Interviewer: How does a nanobody grip a site where greasy strand residues sit among lysines, glutamines and exposed backbone? That is the problem posed by this host attachment protein from Methylomarinum.

The target sequence is: MYKTWVITAESSQARFFTVPSKKEPLVQIQELLNPASKIHESELTSDLPGRTSTSGPNGNKHAKEPQVSPKEQATITFAKKIAEKVEKARGQGELEQLILVSPPKFLGLLRDNLSDQAKKMVIQSLDKNLVGQNEANIRKHLF

The starting nanobody is: DVQLQASGGGSVQAGGSLRLSCVASQNIDDFLTMGWYRQVPGSQRERVALIFFGNLQYAGSVEGRFTISRDNAKNSIYLQMNNLKPEDSAVYYCRAFLRGPYWGQGTQVTVSS

This is the structural model for those sequences.
Amino acid sequence: MYKTWVITAESSQARFFTVPSKKEPLVQIQELLNPASKIHESELTSDLPGRTSTSGPNGNKHAKEPQVSPKEQATITFAKKIAEKVEKARGQGELEQLILVSPPKFLGLLRDNLSDQAKKMVIQSLDKNLVGQNEANIRKHLF
Amino acid sequence: DVQLQASGGGSVQAGGSLRLSCVASQNIDDFLTMGWYRQVPGSQRERVALIFFGNLQYAGSVEGRFTISRDNAKNSIYLQMNNLKPEDSAVYYCRAFLRGPYWGQGTQVTVSS
Repeated sequence: MYKTWVITAESSQARFFTVPSKKEPLVQIQELLNPASKIHESELTSDLPGRTSTSGPNGNKHAKEPQVSPKEQATITFAKKIAEKVEKARGQGELEQLILVSPPKFLGLLRDNLSDQAKKMVIQSLDKNLVGQNEANIRKHLF
Repeated sequence: DVQLQASGGGSVQAGGSLRLSCVASQNIDDFLTMGWYRQVPGSQRERVALIFFGNLQYAGSVEGRFTISRDNAKNSIYLQMNNLKPEDSAVYYCRAFLRGPYWGQGTQVTVSS
């Protein structure tokens, strides 16, 4: 129906909107929540003494000096889920123009997970966190 | 339904200028985006310049040399192309988008060394 989407997202939440026209309001079509965002913060803080487990000359019990923390992995997985929704919609002919609204770090992660074809659909990127804003305020930042 | 008529192509020496025009059959505020694309034989069309409300976007290869503009009273958009290079030679297409794309007929731009 409407093939222009706005996605406003950050590491804990994403909201998807269609853009019907220049004059009509944005229409929310989906919301995704990162299930690990609340539990991850609390659980990570309480479990984080893992760095003190560094031991042995063989480095057997590695400290949590990892390539990717559990919080980072959950954030990457969330970005991939958003990108999968975009790619599915693109492949089904439901999406042809894409506007991304996200803080810089998560925006980069989103773009890294988009296919080359999906990246070509991006007509605007805004380096802002608007996830908590109503449709009218989101629209004002785009126009 | 929607008619787009592009004009202003031609042949020019490198370093020269051309101005493309695209006239829509209806108010250009009816569309979400309007822009210019170009195509060299054997390649896909590439976006050259785009208007999305007050935001202007340019391909990196033309930024600083090309300017997209609009005249709502004439239902038109324009592409001012300055300091043209041989690699700018292509068929240029006007595009409008609302629920899907509308394409104008192409206009040839040829830049000689």

Designer: It has to cover the hydrophobic surface without stranding polar groups. Every structure and outcome here is computed, not measured. Numbering runs sequentially along each chain, with no antibody scheme.

Interviewer: The binder's Phe53, in CDR2, rests against the target's Lys22 and Phe143. Would Phe53→Met leave binding unaffected?

Designer: No, predicted binding rises, and Met53 stays. It keeps the same partners, while the binder's Phe31 and Arg99 backbones gain hydrogen bonds to the target's Lys22 and Lys3. A flexible side chain may let the loops settle better than a rigid ring does.

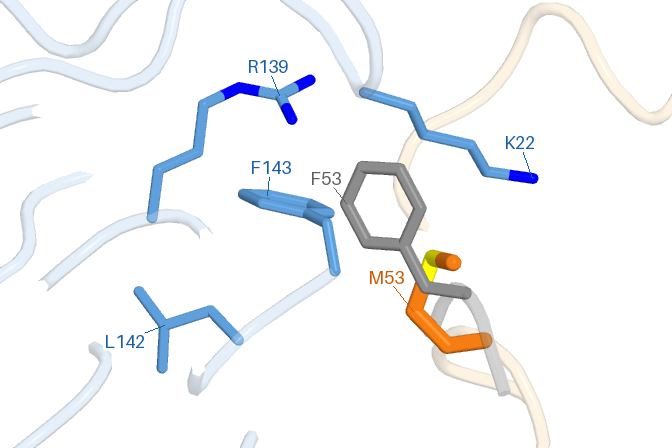
Phe53→Met near the target's Lys22, Arg139, Leu142 and Phe143, with the old side chain gray, the new one orange and target residues blue. These views use one predicted model apiece and draw its polar contacts as dashes; a bond that most other predictions lack is treated as absent in the text.

Interviewer: Leu50, also in CDR2, lies against the target's Ile123. Does Leu50→Tyr make a better binder than the best design so far?

Designer: No, a poorer one is predicted. Tyrosine keeps that contact and hydrogen-bonds to Ile123's backbone, and the binder's Arg47 reaches the target's Lys120 backbone. But the binder's Gln57 loses its own bond to Ile123, so the larger ring seems to displace a useful partner.

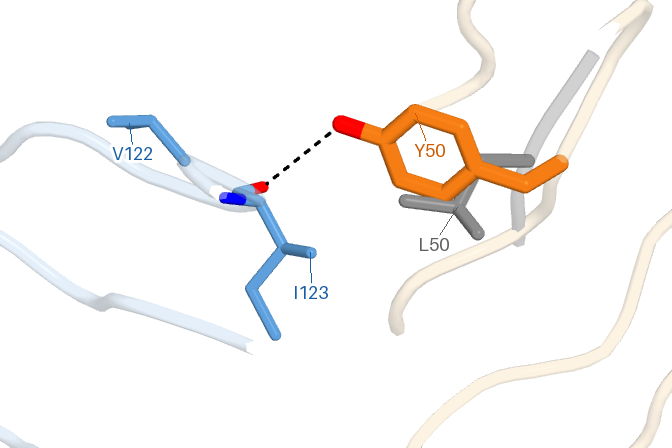
Leu50→Tyr beside the target's Val122 and Ile123.

Interviewer: Leu32 in CDR1 touches the target's Thr4, Val19, Ser21, Lys22 and Phe143. Arg99 in CDR3 leans on the target's Tyr2 and pairs backbones with Lys3. Leu32→Ile + Arg99→Glu: tighter, looser or the same?

Designer: Tighter, as modelled, and both are carried forward. Ile32 keeps only Thr4, Val19 and Ser21, while Glu99 preserves the arginine's contacts. Reversing the charge near Lys3 may help, or isoleucine may fit better, but neither can be credited alone.

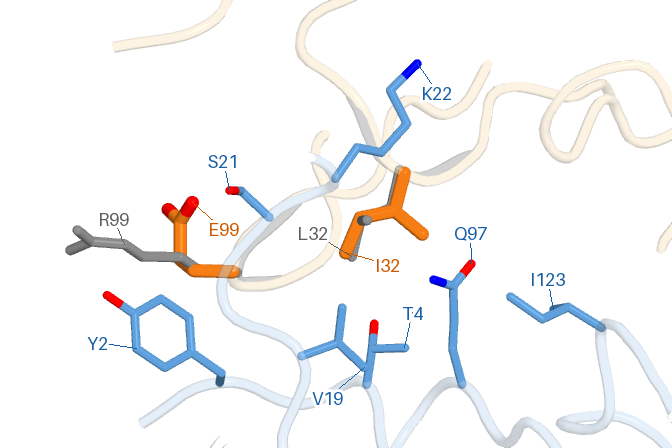
Leu32→Ile + Arg99→Glu with the target's Tyr2, Thr4, Val19, Ser21, Lys22, Gln97 and Ile123.

Interviewer: The binder's Phe97, in CDR3, covers the target's Lys3, Glu96 and Gln97. How well does it bind after Phe97→Ile?

Designer: Probably less well, by prediction. Isoleucine reaches only Gln97. The binder's Arg95 swaps its hydrogen bond to Gln97 for a salt bridge with Glu96, and its Thr33 leaves the target's Ile123. The broad ring apparently spans side chains that a shorter, branched residue cannot.

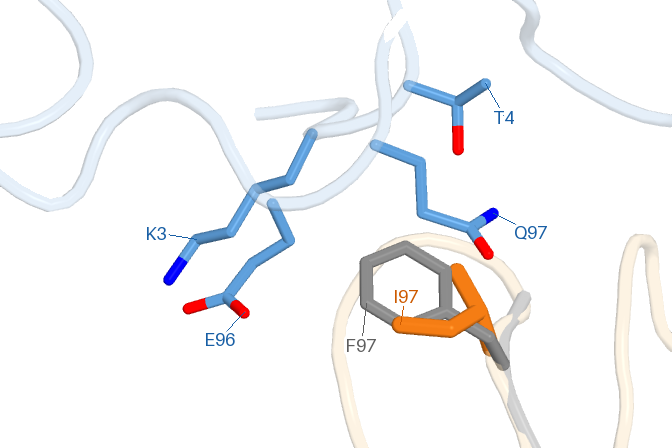
Phe97→Ile near the target's Lys3, Thr4, Glu96 and Gln97.

Interviewer: Arg95 in CDR3 hydrogen-bonds to the target's Gln97, beside that same ring. Is binding lower or higher after Arg95→Tyr + Phe97→Ser?

Designer: Far lower in the prediction, with no reliable placement on the target. Removing a long polar donor and a broad packing surface together plausibly undoes this patch, though their shares are unknown.

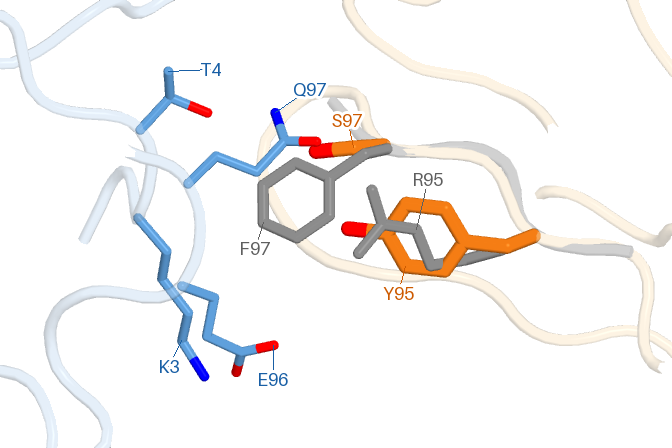
Arg95→Tyr + Phe97→Ser laid onto the earlier design's pose, with the target's Lys3, Thr4, Glu96 and Gln97.

Interviewer: In CDR1, Asp29's backbone bonds to the target's Lys22, and Ile32 sits on Thr4, Val19 and Ser21. Does Asp29→Gly + Ile32→Arg help, hurt or do neither?

Designer: It is predicted to hurt badly, leaving no trustworthy pose. Glycine may loosen the loop, and arginine would bring bulk and positive charge to a snug spot near Lys22. Either could be responsible.

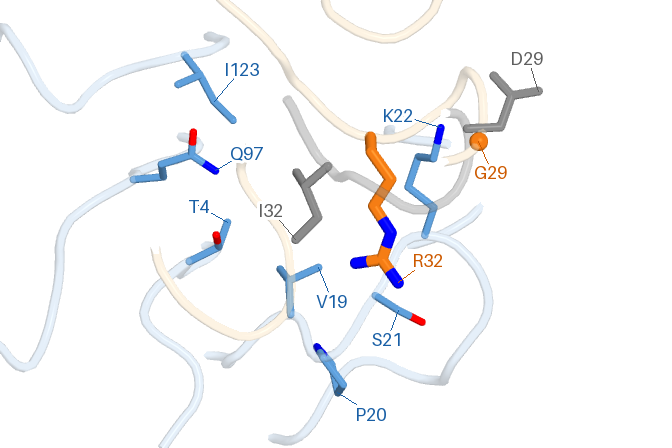
Asp29→Gly + Ile32→Arg overlaid on the earlier pose, with the target's Thr4, Val19, Pro20, Ser21, Lys22, Gln97 and Ile123.

Interviewer: Back to the binder's Phe97, over the target's Lys3, Glu96 and Gln97. Would Phe97→Tyr leave binding unchanged?

Designer: No, predicted binding drops sharply. The hydroxyl bonds to Glu96, but the ring leaves Lys3. The binder's Ile32, Thr33 and Leu98 also lose their packing against the target's Val19, Gln97 and Ser21, respectively. Satisfying the hydroxyl may pull the binder out of its seat.

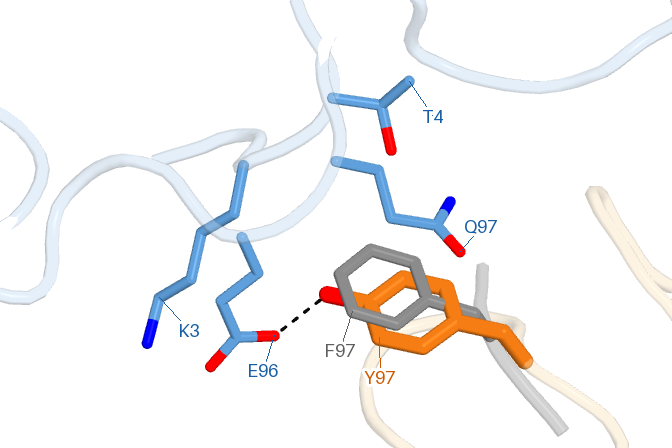
Phe97→Tyr among the target's Lys3, Thr4, Glu96 and Gln97.

Interviewer: Phe52 in CDR2 nestles against the target's Ile99, Ile123, Gln124 and Phe143, while the binder's Asn55 just grazes Gln124. Is the Phe52→Leu + Asn55→Phe variant a better binder?

Designer: No, it is predicted to be much poorer, and its position is uncertain. Leucine may underfill that hydrophobic patch, although the new ring at 55 could also interfere.

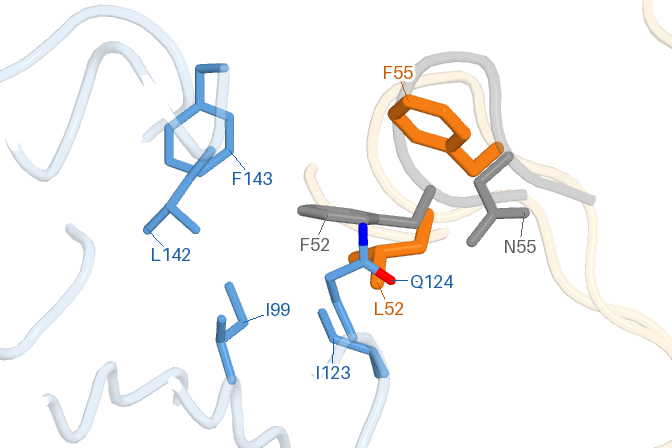
Phe52→Leu + Asn55→Phe placed on the earlier pose, with the target's Ile99, Ile123, Gln124, Leu142 and Phe143.

Interviewer: Asp30 in CDR1 only brushes the target's Lys22. What is the verdict on Asp30→Gly?

Designer: Much looser, computationally, with no dependable pose. So light a contact does not explain that. Aspartate may support the loop's shape or offset the nearby lysines' charge.

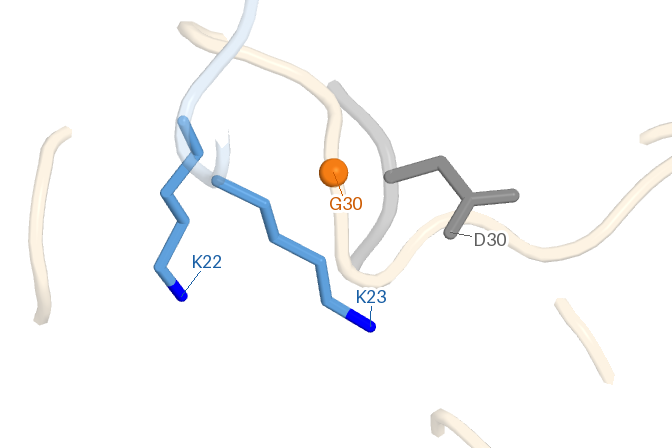
Asp30→Gly near the target's Lys22 and Lys23.

Interviewer: The binder's Asp29 holds the target's Lys22 through its backbone. How does binding look after Asp29→Ile?

Designer: The expectation is far weaker binding. The backbone bond survives, but the binder shifts: its Ile32 loses the target's Thr4 and Ser21, and its Leu98 also leaves Ser21. The acidic side chain may help position CDR1 even when the direct bond comes from backbone.

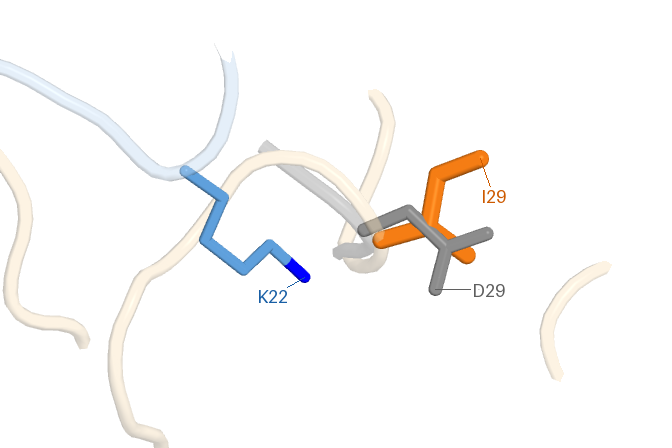
Asp29→Ile beside the target's Lys22.

Interviewer: Gln57 in CDR2 hydrogen-bonds to the target's Ile123 backbone. Does Gln57→Ile lower or raise binding?

Designer: It lowers predicted binding greatly. Isoleucine touches the target's Gln124 but cannot supply that bond. The binder's Phe52 loses Phe143, its Thr33 loses Ile123, and its Asp29 trades the backbone bond to Lys22 for a salt bridge. New contacts from framework Arg47 do not compensate, suggesting that the glutamine keeps the interface aligned.

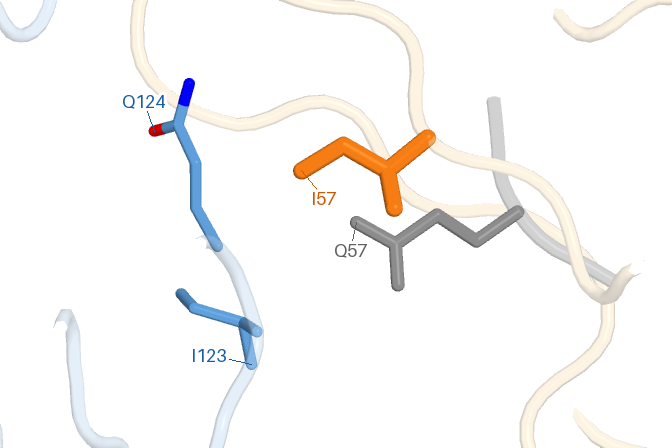
Gln57→Ile next to the target's Ile123 and Gln124.

Interviewer: Gly54 in CDR2 has no steady contact with the target. How would you rate Gly54→Glu?

Designer: It helps in the prediction and joins the best design so far. Glutamate makes no steady contact either, so contacts cannot explain the gain. A stiffer loop or longer-range attraction to the site's lysines is possible.

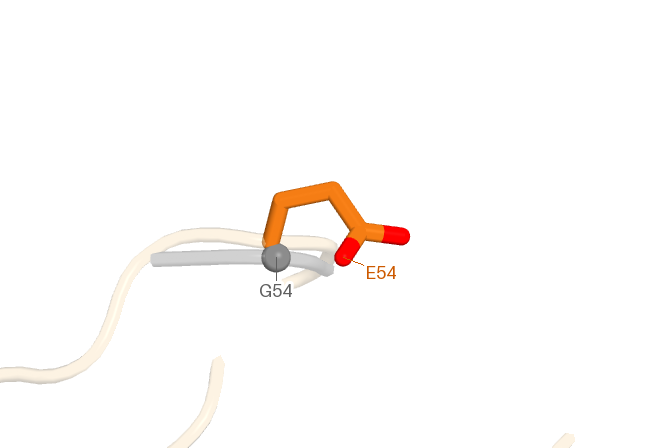
Gly54→Glu, with no target residue close enough to be drawn.

Interviewer: With Glu54 in place, the binder's Phe97 still covers the target's Lys3, Glu96 and Gln97. Is Phe97→Tyr neutral here?

Designer: No, predicted binding drops, though less steeply than before. Tyrosine again bonds to Glu96 and leaves Lys3. The binder's Asn55 and Gln57 gain contacts around the target's Ile123 and Gln124, but its Ile32 loses Val19, and its Glu99 loses both Tyr2 and Lys3. Again, the hydroxyl seems to disturb the wider fit.

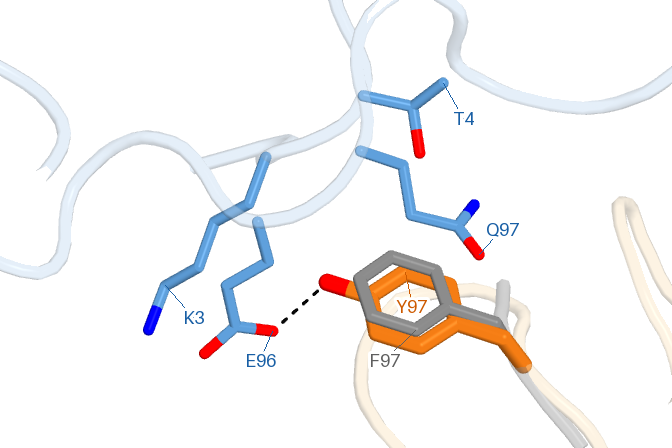
Phe97→Tyr in the Glu54 design, with the target's Lys3, Thr4, Glu96 and Gln97.

Interviewer: The binder's Glu99 lies against the target's Tyr2 and pairs backbones with Lys3. Does Glu99→Phe improve on the best design so far?

Designer: No, it is modelled as a poorer binder. The ring keeps Tyr2, but the backbone bond disappears and the binder's Pro101 leaves the target's Glu96. Arginine and glutamate both allow that bond, so ring bulk is a likelier cause of its loss than charge.

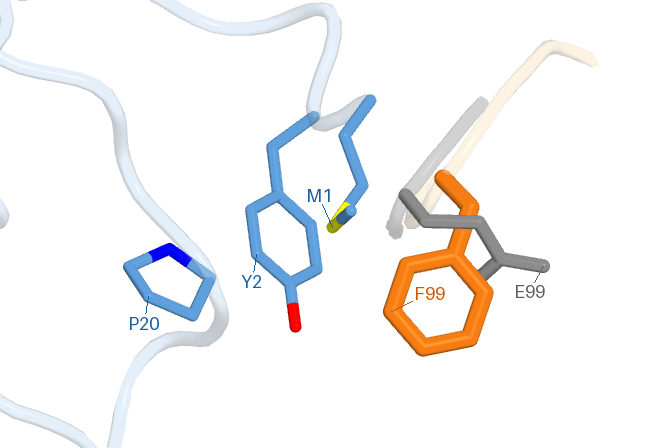
Glu99→Phe near the target's Met1, Tyr2 and Pro20.

Interviewer: The binder's Phe52 fills the patch of target Ile99, Ile123, Gln124 and Phe143, and its Arg95 bonds to the target's Gln97. Phe52→Leu + Arg95→Tyr: tighter, looser or the same?

Designer: Far looser by prediction, with no credible docking position. Two anchors may be weakened at once. Each substitution appears only in pairs, so neither can be blamed individually.

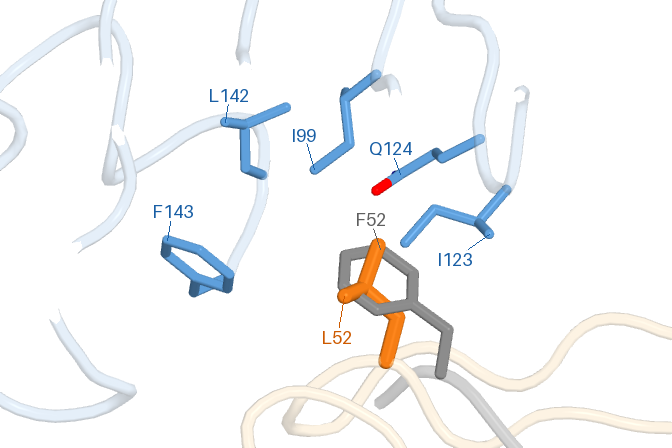
Phe52→Leu with the target's Ile99, Ile123, Gln124, Leu142 and Phe143.

Interviewer: Which design comes out best overall?

Designer: The one carrying Leu32→Ile + Phe53→Met + Gly54→Glu + Arg99→Glu. Its interface is confidently modelled, and its predicted binding is far better than the starting nanobody's.

Its sequence is: DVQLQASGGGSVQAGGSLRLSCVASQNIDDFITMGWYRQVPGSQRERVALIFMENLQYAGSVEGRFTISRDNAKNSIYLQMNNLKPEDSAVYYCRAFLEGPYWGQGTQVTVSS

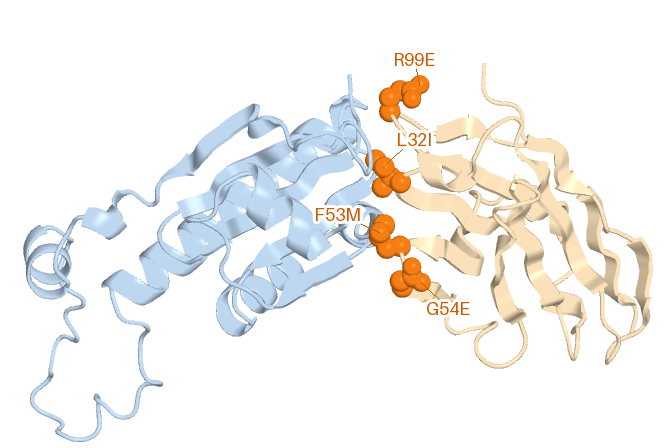
The final complex, with the target pale blue, the binder pale orange and side chains that differ from the start as orange spheres.

Interviewer: So what does this target want from a binder?

Designer: The predictions favor fitted hydrophobic side chains on the binder: Phe52 and Leu50 around the target's Ile123, flexible Met53 against Lys22 and Phe143, Ile32 on Val19, and Phe97 across Lys3, Glu96 and Gln97. They favor polar partners too, with the binder's Gln57 on the Ile123 backbone and its Thr33 and Arg95 on the target's Gln97. Acidic residues suit binder positions 29, 30, 54 and 99, with backbone bonds to the target's Lys22 and Lys3 intact. The support for 32, 52 and 95 comes from contacts and paired substitutions, so it is less direct.

They disfavor tyrosine at binder positions 50 and 97, isoleucine at 29, 57 and 97, glycine at 30 and phenylalanine at 99. On this surface, a new hydrogen bond or salt bridge is not predicted to make up for disturbing the surrounding fit.